Substitutions in a minibinder against a Pseudomonas DUF1652 protein

The target was a DUF1652 domain-containing protein from Pseudomonas.

Target sequence: MSALQLRKALESAFRPLSCDCTLSADGTLTIKLYEPCSGRVDLLVTAVRGDILASSSALSSLIEELSFEIDACRRSFSQIGRR

Starting binder sequence: SVKALLLRFVDELEKAPPSEVRAIFERFVKEHPDVLEKGVLITIKPFGRGGSLAISVMTPENVDEENN

This is the structural model for those sequences.
């Protein structure tokens, strides 16, 4: 599957966030999940191996890992913001 | 502006190898200590097993008031 298809799958999974997926010359991906109105970046993941594009199970695992990290960061940020 | 500084920070991280990410973060904090005082949260964690890093930059909603 293509980087465009990956971007669309991630945007569907993480609505209302937008996703940029950049393929580097060395075959690795940089994935950025950001808020479209403010441009705020919620998660940037660097040097992801492009072989995730070859398997639907690899994509599902990626989505689960990203979701876990975003939720963890939002919980931490919410606790700080209460102060 | 805090948003502009954070966008440049993120852009720099997108281009850097994972080995340089910590140094870039430390330089940013040294050059802009006031950004963290505005409630910005930056986290850097290993992602998976292949040397990928997950970076989060969370900003409060009051950052949108910079135009005033």
């Amino acid at each position: 599957m293509s980087a465009l298809q990956l971007r669309k799958a991630l945007e569907s999974a993480f609505r209302p966030l937008s996703c940029d997926c950049t393929l580097s010359a060395d075959g690795t991906l940089t994935i950025k999940l950001y808020e479209p109105c403010s441009g705020r970046v919620d998660l940037l993941v660097t040097a992801v191996r492009g072989d995730i594009l070859a398997s639907s199970s690899a994509l599902s695992s990626l989505i689960e890992e990203l979701s876990f990290e975003i939720d963890a960061c939002r919980r931490s940020f919410s606790q700080i913001g209460r102060r | 502006s805090v948003k502009a500084l954070l966008l440049r920070f993120v852009d720099e991280l997108e281009k850097a190898p994972p080995s340089e990410v910590r140094a870039i973060f430390e330089r940013f904090v040294k050059e802009h200590p006031d950004v963290l005082e505005k409630g910005v949260l930056i986290t850097i964690k290993p992602f998976g097993r292949g040397g990928s890093l997950a970076i989060s930059v969370m900003t409060p909603e009051n950052v949108d008031e910079e135009n005033n």

All structures and binding effects were computed from models, not measured.

(1) The first candidate carried L7G and G39L and ranked worse than the starting sequence. Binder Leu7, in the first helix, had grazed target Gly39, and the binder's own Gly39, in a loop, had grazed target Phe77. The candidate could not be placed reliably on the target. Adding glycine to a helix or removing it from a loop may have destabilized the fold.

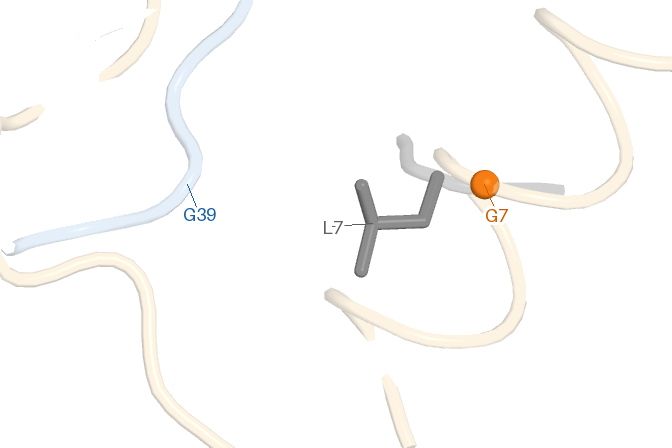
L7G beside target Gly39, with the old side chain in gray, the new residue in orange and the target in blue. The close-ups each come from a single predicted structure, whose polar contacts are dashed; only those that persist from model to model count as bonds in the text.

(2) G39I with I55Q greatly weakened the modelled interaction, leaving the binding geometry uncertain. Binder Ile55, in the second strand, had formed a backbone hydrogen bond with target Leu44 and rested against it. Polar glutamine may have suited that neighbor poorly, although the binder had also again lost its loop glycine.

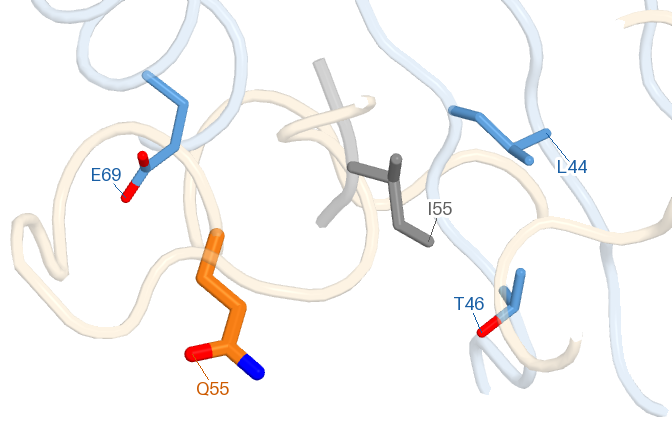
I55Q overlaid on the parent complex, with target Leu44, Thr46 and Glu69.

(3) Predicted affinity fell sharply with L13E and L53V. Binder Leu13 had lain at the edge of target Leu44 and Thr46, and binder Leu53 had paired with the Thr46 backbone. No dependable complex emerged. Since valine generally suits strands, the charge introduced near a hydrophobic surface was a plausible, unconfirmed cause.

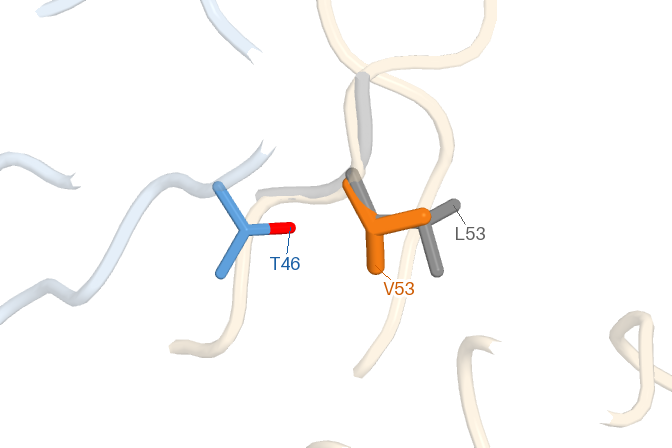
L53V beside target Thr46.

(4) The candidate with K3A and L36E ranked better and became the parent sequence. Ala3 gave up the lysine's hydrogen bond to the target Ser38 backbone, while position 36, in the third helix, made no stable contact before or after. Binder Val57 gained backbone pairing with target Asp42 and binder Lys45 packed against target Glu69, but other strand contacts were lost. These exchanges did not clearly explain the gain.

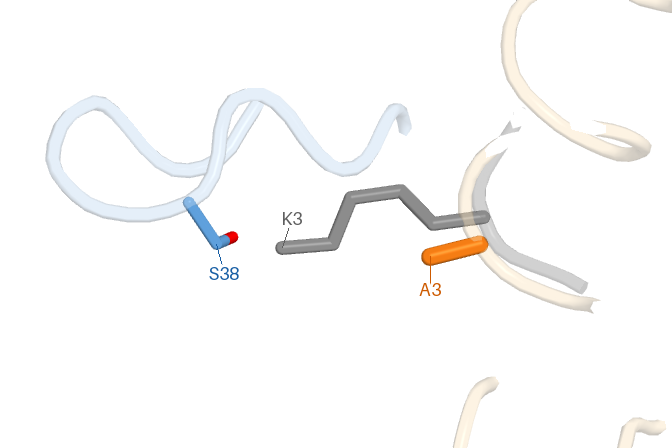
K3A beside target Ser38.

(5) A3R, K38R, I42L and T59F together strengthened the modelled interaction and were carried forward. Arg3 restored the hydrogen bond to target Ser38. Where threonine had touched target Arg40, the larger Phe59 lay against both Gly39 and Arg40 and bonded to the latter through its backbone. Binder positions 38 and 42 stayed off the interface, so the other two substitutions seemed likelier contributors, though neither was isolated.

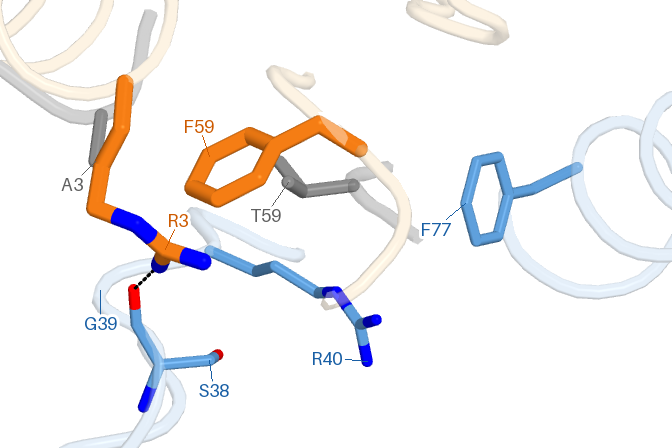
T59F and A3R with target Ser38, Gly39, Arg40 and Phe77.

(6) Combining E14I, L41V, K45R and P60I greatly decreased predicted affinity. Ile14 traded a salt bridge with target Lys32 for packing on Thr22 and Leu44, and Arg45 failed to keep the bridge to target Glu69 despite its charge. The shorter Val41 lost target Ser76, while Ile60 reached target Ile80 as well as Phe77. The added nonpolar contact apparently could not offset these losses.

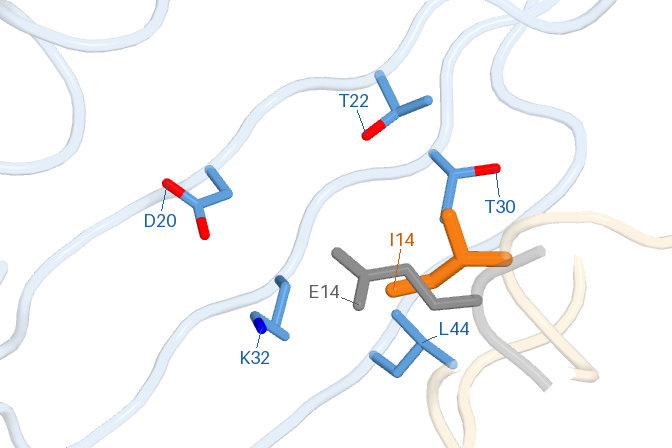
E14I with target Asp20, Thr22, Lys32 and Leu44.

(7) With V2I, P60D and E61P, predicted affinity increased, giving a new parent sequence. Asp60 only brushed target Phe77, on which the proline had rested, and neither Ile2 nor Pro61 made lasting contact. Nearby, binder Met58 regained packing on target Cys73 and Arg74, and binder Phe59 reached target Ser38 while losing its bond to Arg40. Moving the proline along the loop may have seated these neighbors better.

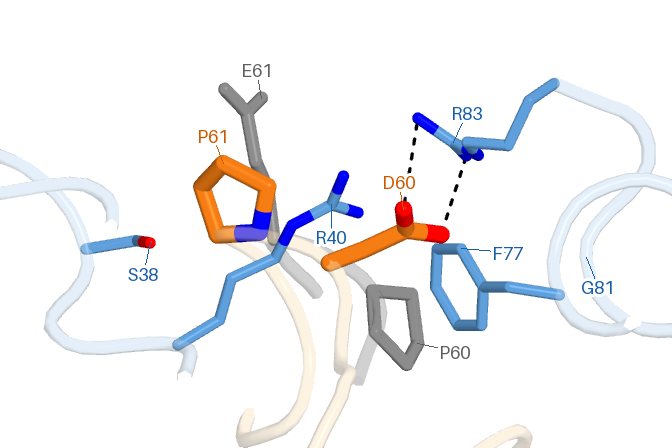
P60D and E61P with target Ser38, Arg40 and Phe77.

(8) R3Q and K45A weakened the modelled interaction. Gln3 preserved the hydrogen bond to target Ser38, but Ala45, in the first strand, had neither the reach nor the charge to pair with target Glu69. The missing salt bridge was the simplest explanation, although binder Phe59 also slipped off target Gly39.

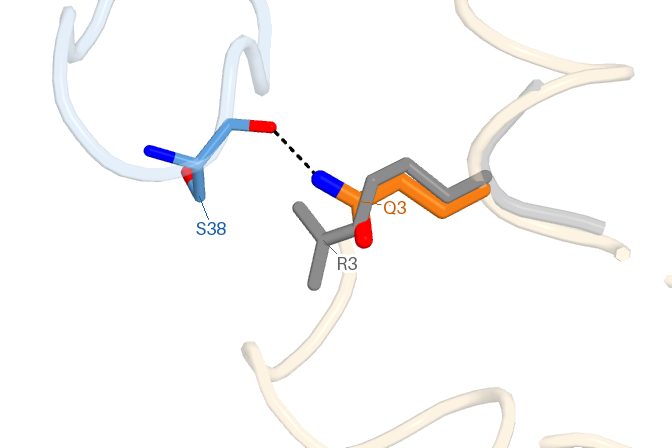
R3Q beside target Ser38.

(9) F47L with P61A left the ranking essentially unchanged, and the parent sequence was kept. Leu47 retained the loop's contacts with target Val45, Glu65 and Glu69 but lost Leu62 and Leu66, while binder position 61 remained out of contact. This patch appeared to tolerate a smaller hydrophobic side chain without an aromatic ring.

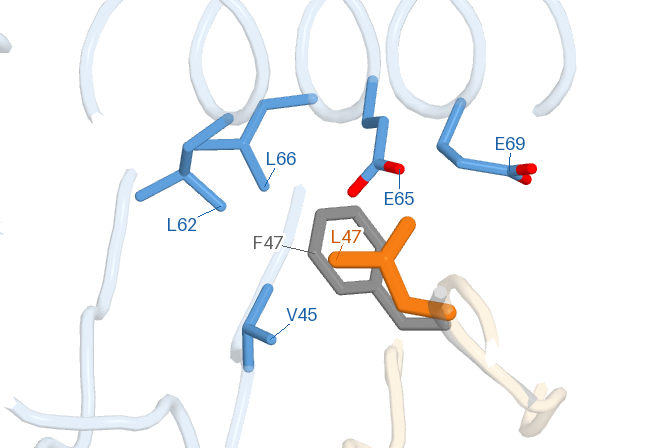
F47L with target Val45, Leu62, Glu65, Leu66 and Glu69.

(10) A candidate bearing I55M and V57K ranked far worse. Met55 kept its backbone pairing and added packing on target Leu44 and Thr46. At binder position 57, backbone pairing moved from target Val41 to Asp42, and the lysine lay against target Arg40. These adjacent positive charges may have been costly, as may the separation of binder Leu41 from target Ser76 and Phe77.

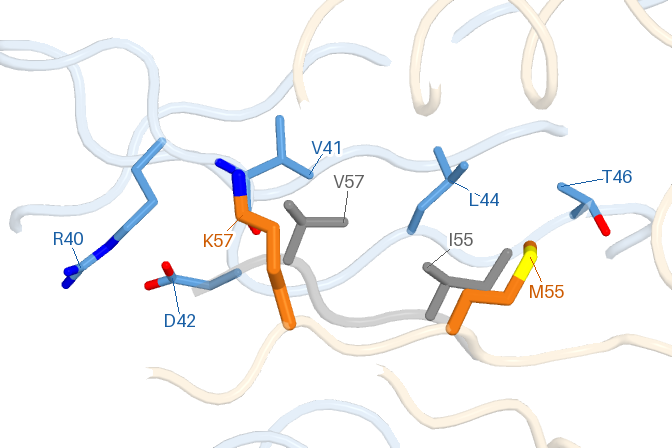
I55M and V57K with target Arg40, Val41, Asp42, Leu44 and Thr46.

(11) Predicted affinity decreased with A23E and D60P. Position 23, in the second helix, held no target contact in either form. Pro60 again rested on target Phe77, but binder Met58 lost target Arg40, Cys73 and Arg74. This roughly mirrored candidate 7 and suggested that the loop mattered through its effect on the methionine.

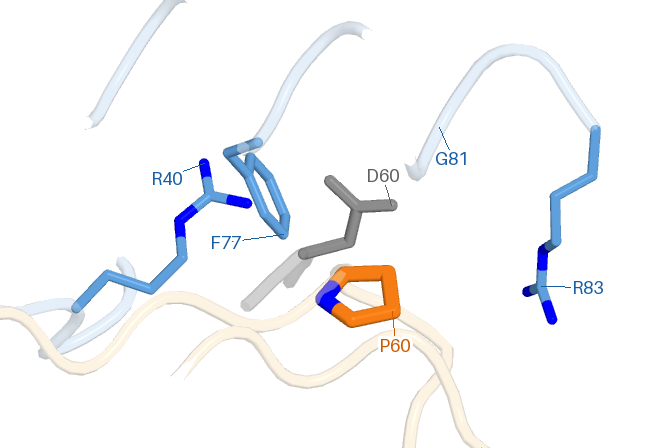
D60P with target Arg40, Phe77, Gly81 and Arg83.

(12) R3K, L13R, P18I and D60N made the modelled interaction much weaker, and no reliable placement was found. In the parent sequence, Leu13 had covered target Leu44, and Pro18, in the second helix, had fitted against target Ser24, Asp26 and Ala47. As in candidate 3, a charge replaced Leu13, a possible shared cause that could not be separated from the other substitutions.

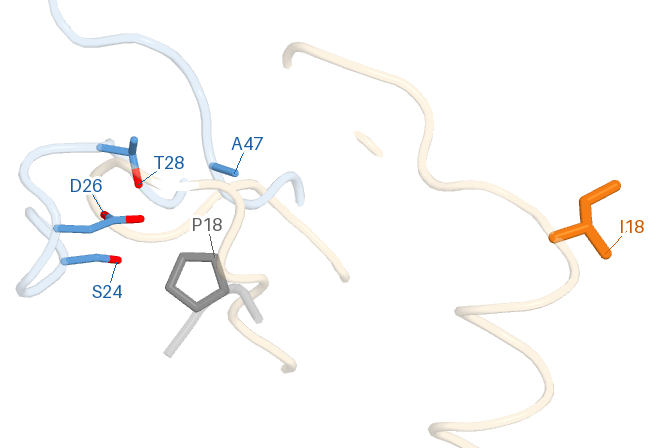
P18I overlaid on the parent complex, with target Ser24, Asp26, Thr28 and Ala47.

(13) The combination of E37K, K45E and D60P ranked worse. Glu45 lost the salt bridge to target Glu69, which would be expected to repel it. Pro60 only skimmed the target and again coincided with reduced packing by binder Met58, while binder position 37 stayed off the interface. Either loss could have accounted for the decline.

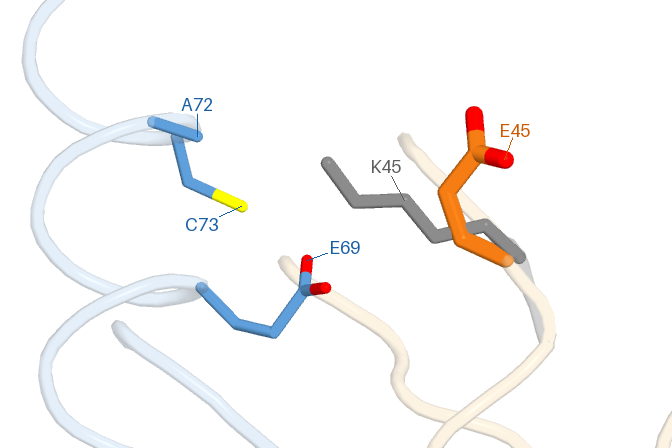
K45E with target Glu69, Ala72 and Cys73.

(14) A54P and I55N produced a large decrease in predicted affinity. The binder shifted along the target strand: Pro54 met target Ala47 where alanine had met Leu43, and Asn55 paired with target Thr46 instead of Leu44. Binder Leu41 also lost target Ser76 and Ile80. Proline lacks an amide hydrogen and distorts strands, so it may have forced the change in register.

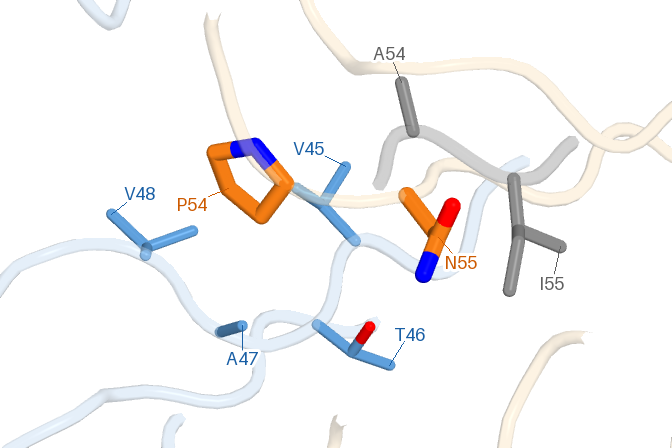
I55N and A54P with target Val45, Thr46, Ala47 and Val48, the parent binder overlaid on the candidate.

(15) The modelled interaction became far weaker with K45Y, S56R and M58K. Tyr45 hydrogen-bonded to target Glu69, and Arg56 took over the salt bridge but lacked the serine's bond to the target Asp42 backbone. Lys58 gained a bond to target Ser76 while losing Arg40, Asp42 and Arg74. A cation probably fitted less well than methionine in a site flanked by arginines.

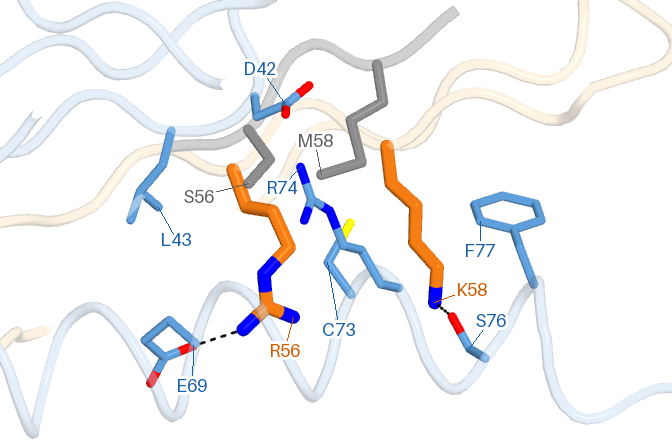
M58K and S56R with target Asp42, Leu43, Glu69, Cys73, Arg74, Ser76 and Phe77.

(16) A54S together with D60L ranked far worse. Ser54 still touched target Leu43, and Leu60 settled on target Phe77, while binder Met58 lost target Arg40 and binder Phe59 lost target Ser38. A hydroxyl against leucine or a rearranged loop may have contributed, but such modest contact changes did not explain the size of the drop.

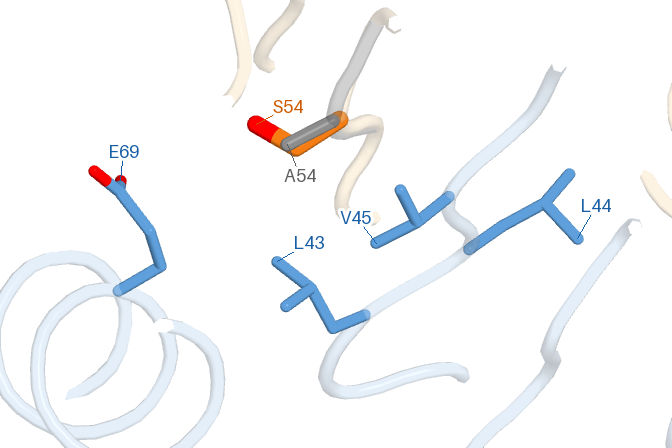
A54S with target Leu43, Leu44, Val45 and Glu69.

(17) R3E and L41I lowered predicted affinity steeply. Glu3, whose charged side chain could not donate a hydrogen bond, lost target Ser38. Ile41, in the first strand, kept target Phe77 but no longer reached Ser76 or Ile80. Together with the valine in candidate 6, this suggested that side chains branching near the backbone covered this target helix less well than leucine.

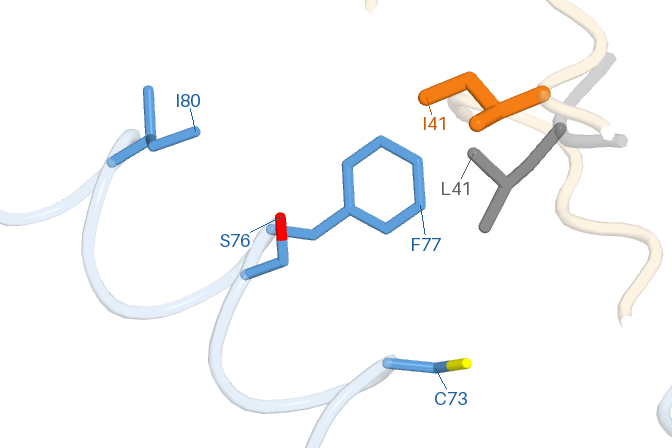
L41I with target Cys73, Ser76, Phe77 and Ile80.

(18) Pairing R3L with K45N gave a much weaker modelled interaction. Leu3 made only glancing contact with target Ser38, and the short, neutral Asn45 did not engage target Glu69. With no changes elsewhere, the combined loss of a hydrogen bond and a salt bridge was the likely cause. Candidate 8, which had kept the hydrogen bond, had declined less.

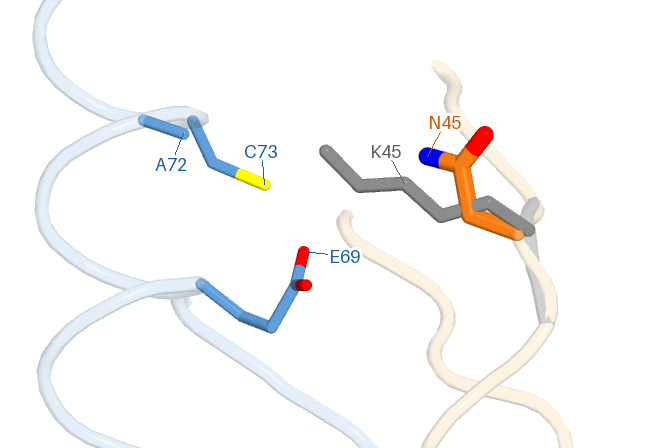
K45N with target Glu69, Ala72 and Cys73.

(19) The candidate with L7K, V21A, K45F and M58W ranked far worse. Lys7 lost contact with target Gly39, and Ala21 scarcely reached target Thr46. Phe45 replaced the salt bridge with packing on target Leu43, Glu69 and Cys73, while the bulky Trp58 retained only target Arg40 and Phe77. Larger aromatic surfaces apparently did not make up for the lost charge pairing and fit.

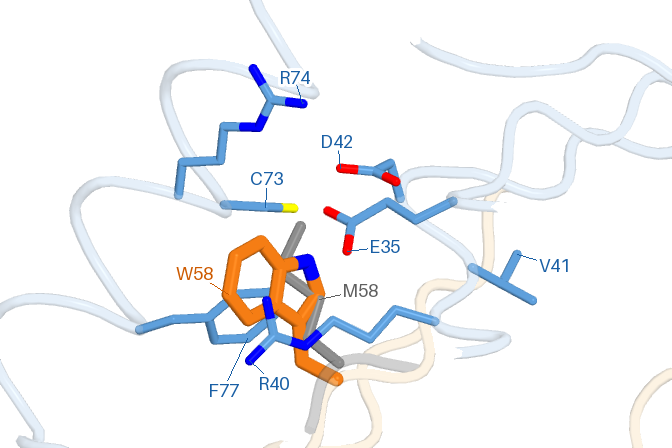
M58W with target Arg40, Asp42, Cys73, Arg74 and Phe77.

Candidate 7 was the best design overall. It ranked far better than the starting sequence, had a confidently predicted interface, and carried V2I, K3R, L36E, K38R, I42L, T59F, P60D and E61P.

Final binder sequence: SIRALLLRFVDELEKAPPSEVRAIFERFVKEHPDVEERGVLLTIKPFGRGGSLAISVMFDPNVDEENN

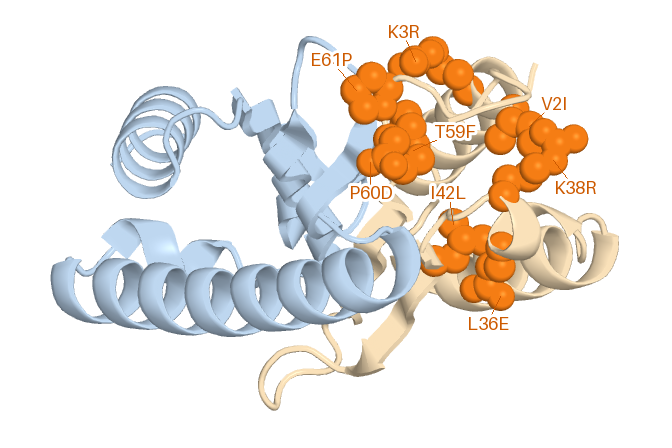
The final complex, with the target in pale blue, the binder in pale orange and side chains that differ from the start as orange spheres.

Because every candidate combined substitutions, preferences at single positions remained inferences. The predictions favored a binder strand held in register, with Leu53, Ile55 and Val57 pairing with the backbones of target Thr46, Leu44 and Val41, and a small, nonpolar Ala54 against target Leu43. On the target's helical face, they favored binder Leu41 against Ser76, Phe77 and Ile80, a flexible, uncharged Met58 against Cys73, Arg74 and Phe77, and either phenylalanine or leucine at binder position 47. Around this core, the preferred binder had Lys45 and Glu14 bridging to target Glu69 and Lys32, a hydrogen-bond donor such as Arg3 near target Ser38, and Phe59 over the same target loop, followed by Asp60 and Pro61. The donor appeared helpful but not essential, since a candidate with Ala3 had also improved.

The predictions disfavored candidates that replaced binder Lys45 or Gly39, put charges at binder positions 7, 13, 57 or 58, introduced proline or polar residues at positions 54 and 55, used valine or isoleucine at position 41, or made position 60 nonpolar. Extra packing generally brought no predicted benefit when it came at the expense of the strand register, the salt bridges or the fit of binder Leu41 and Met58.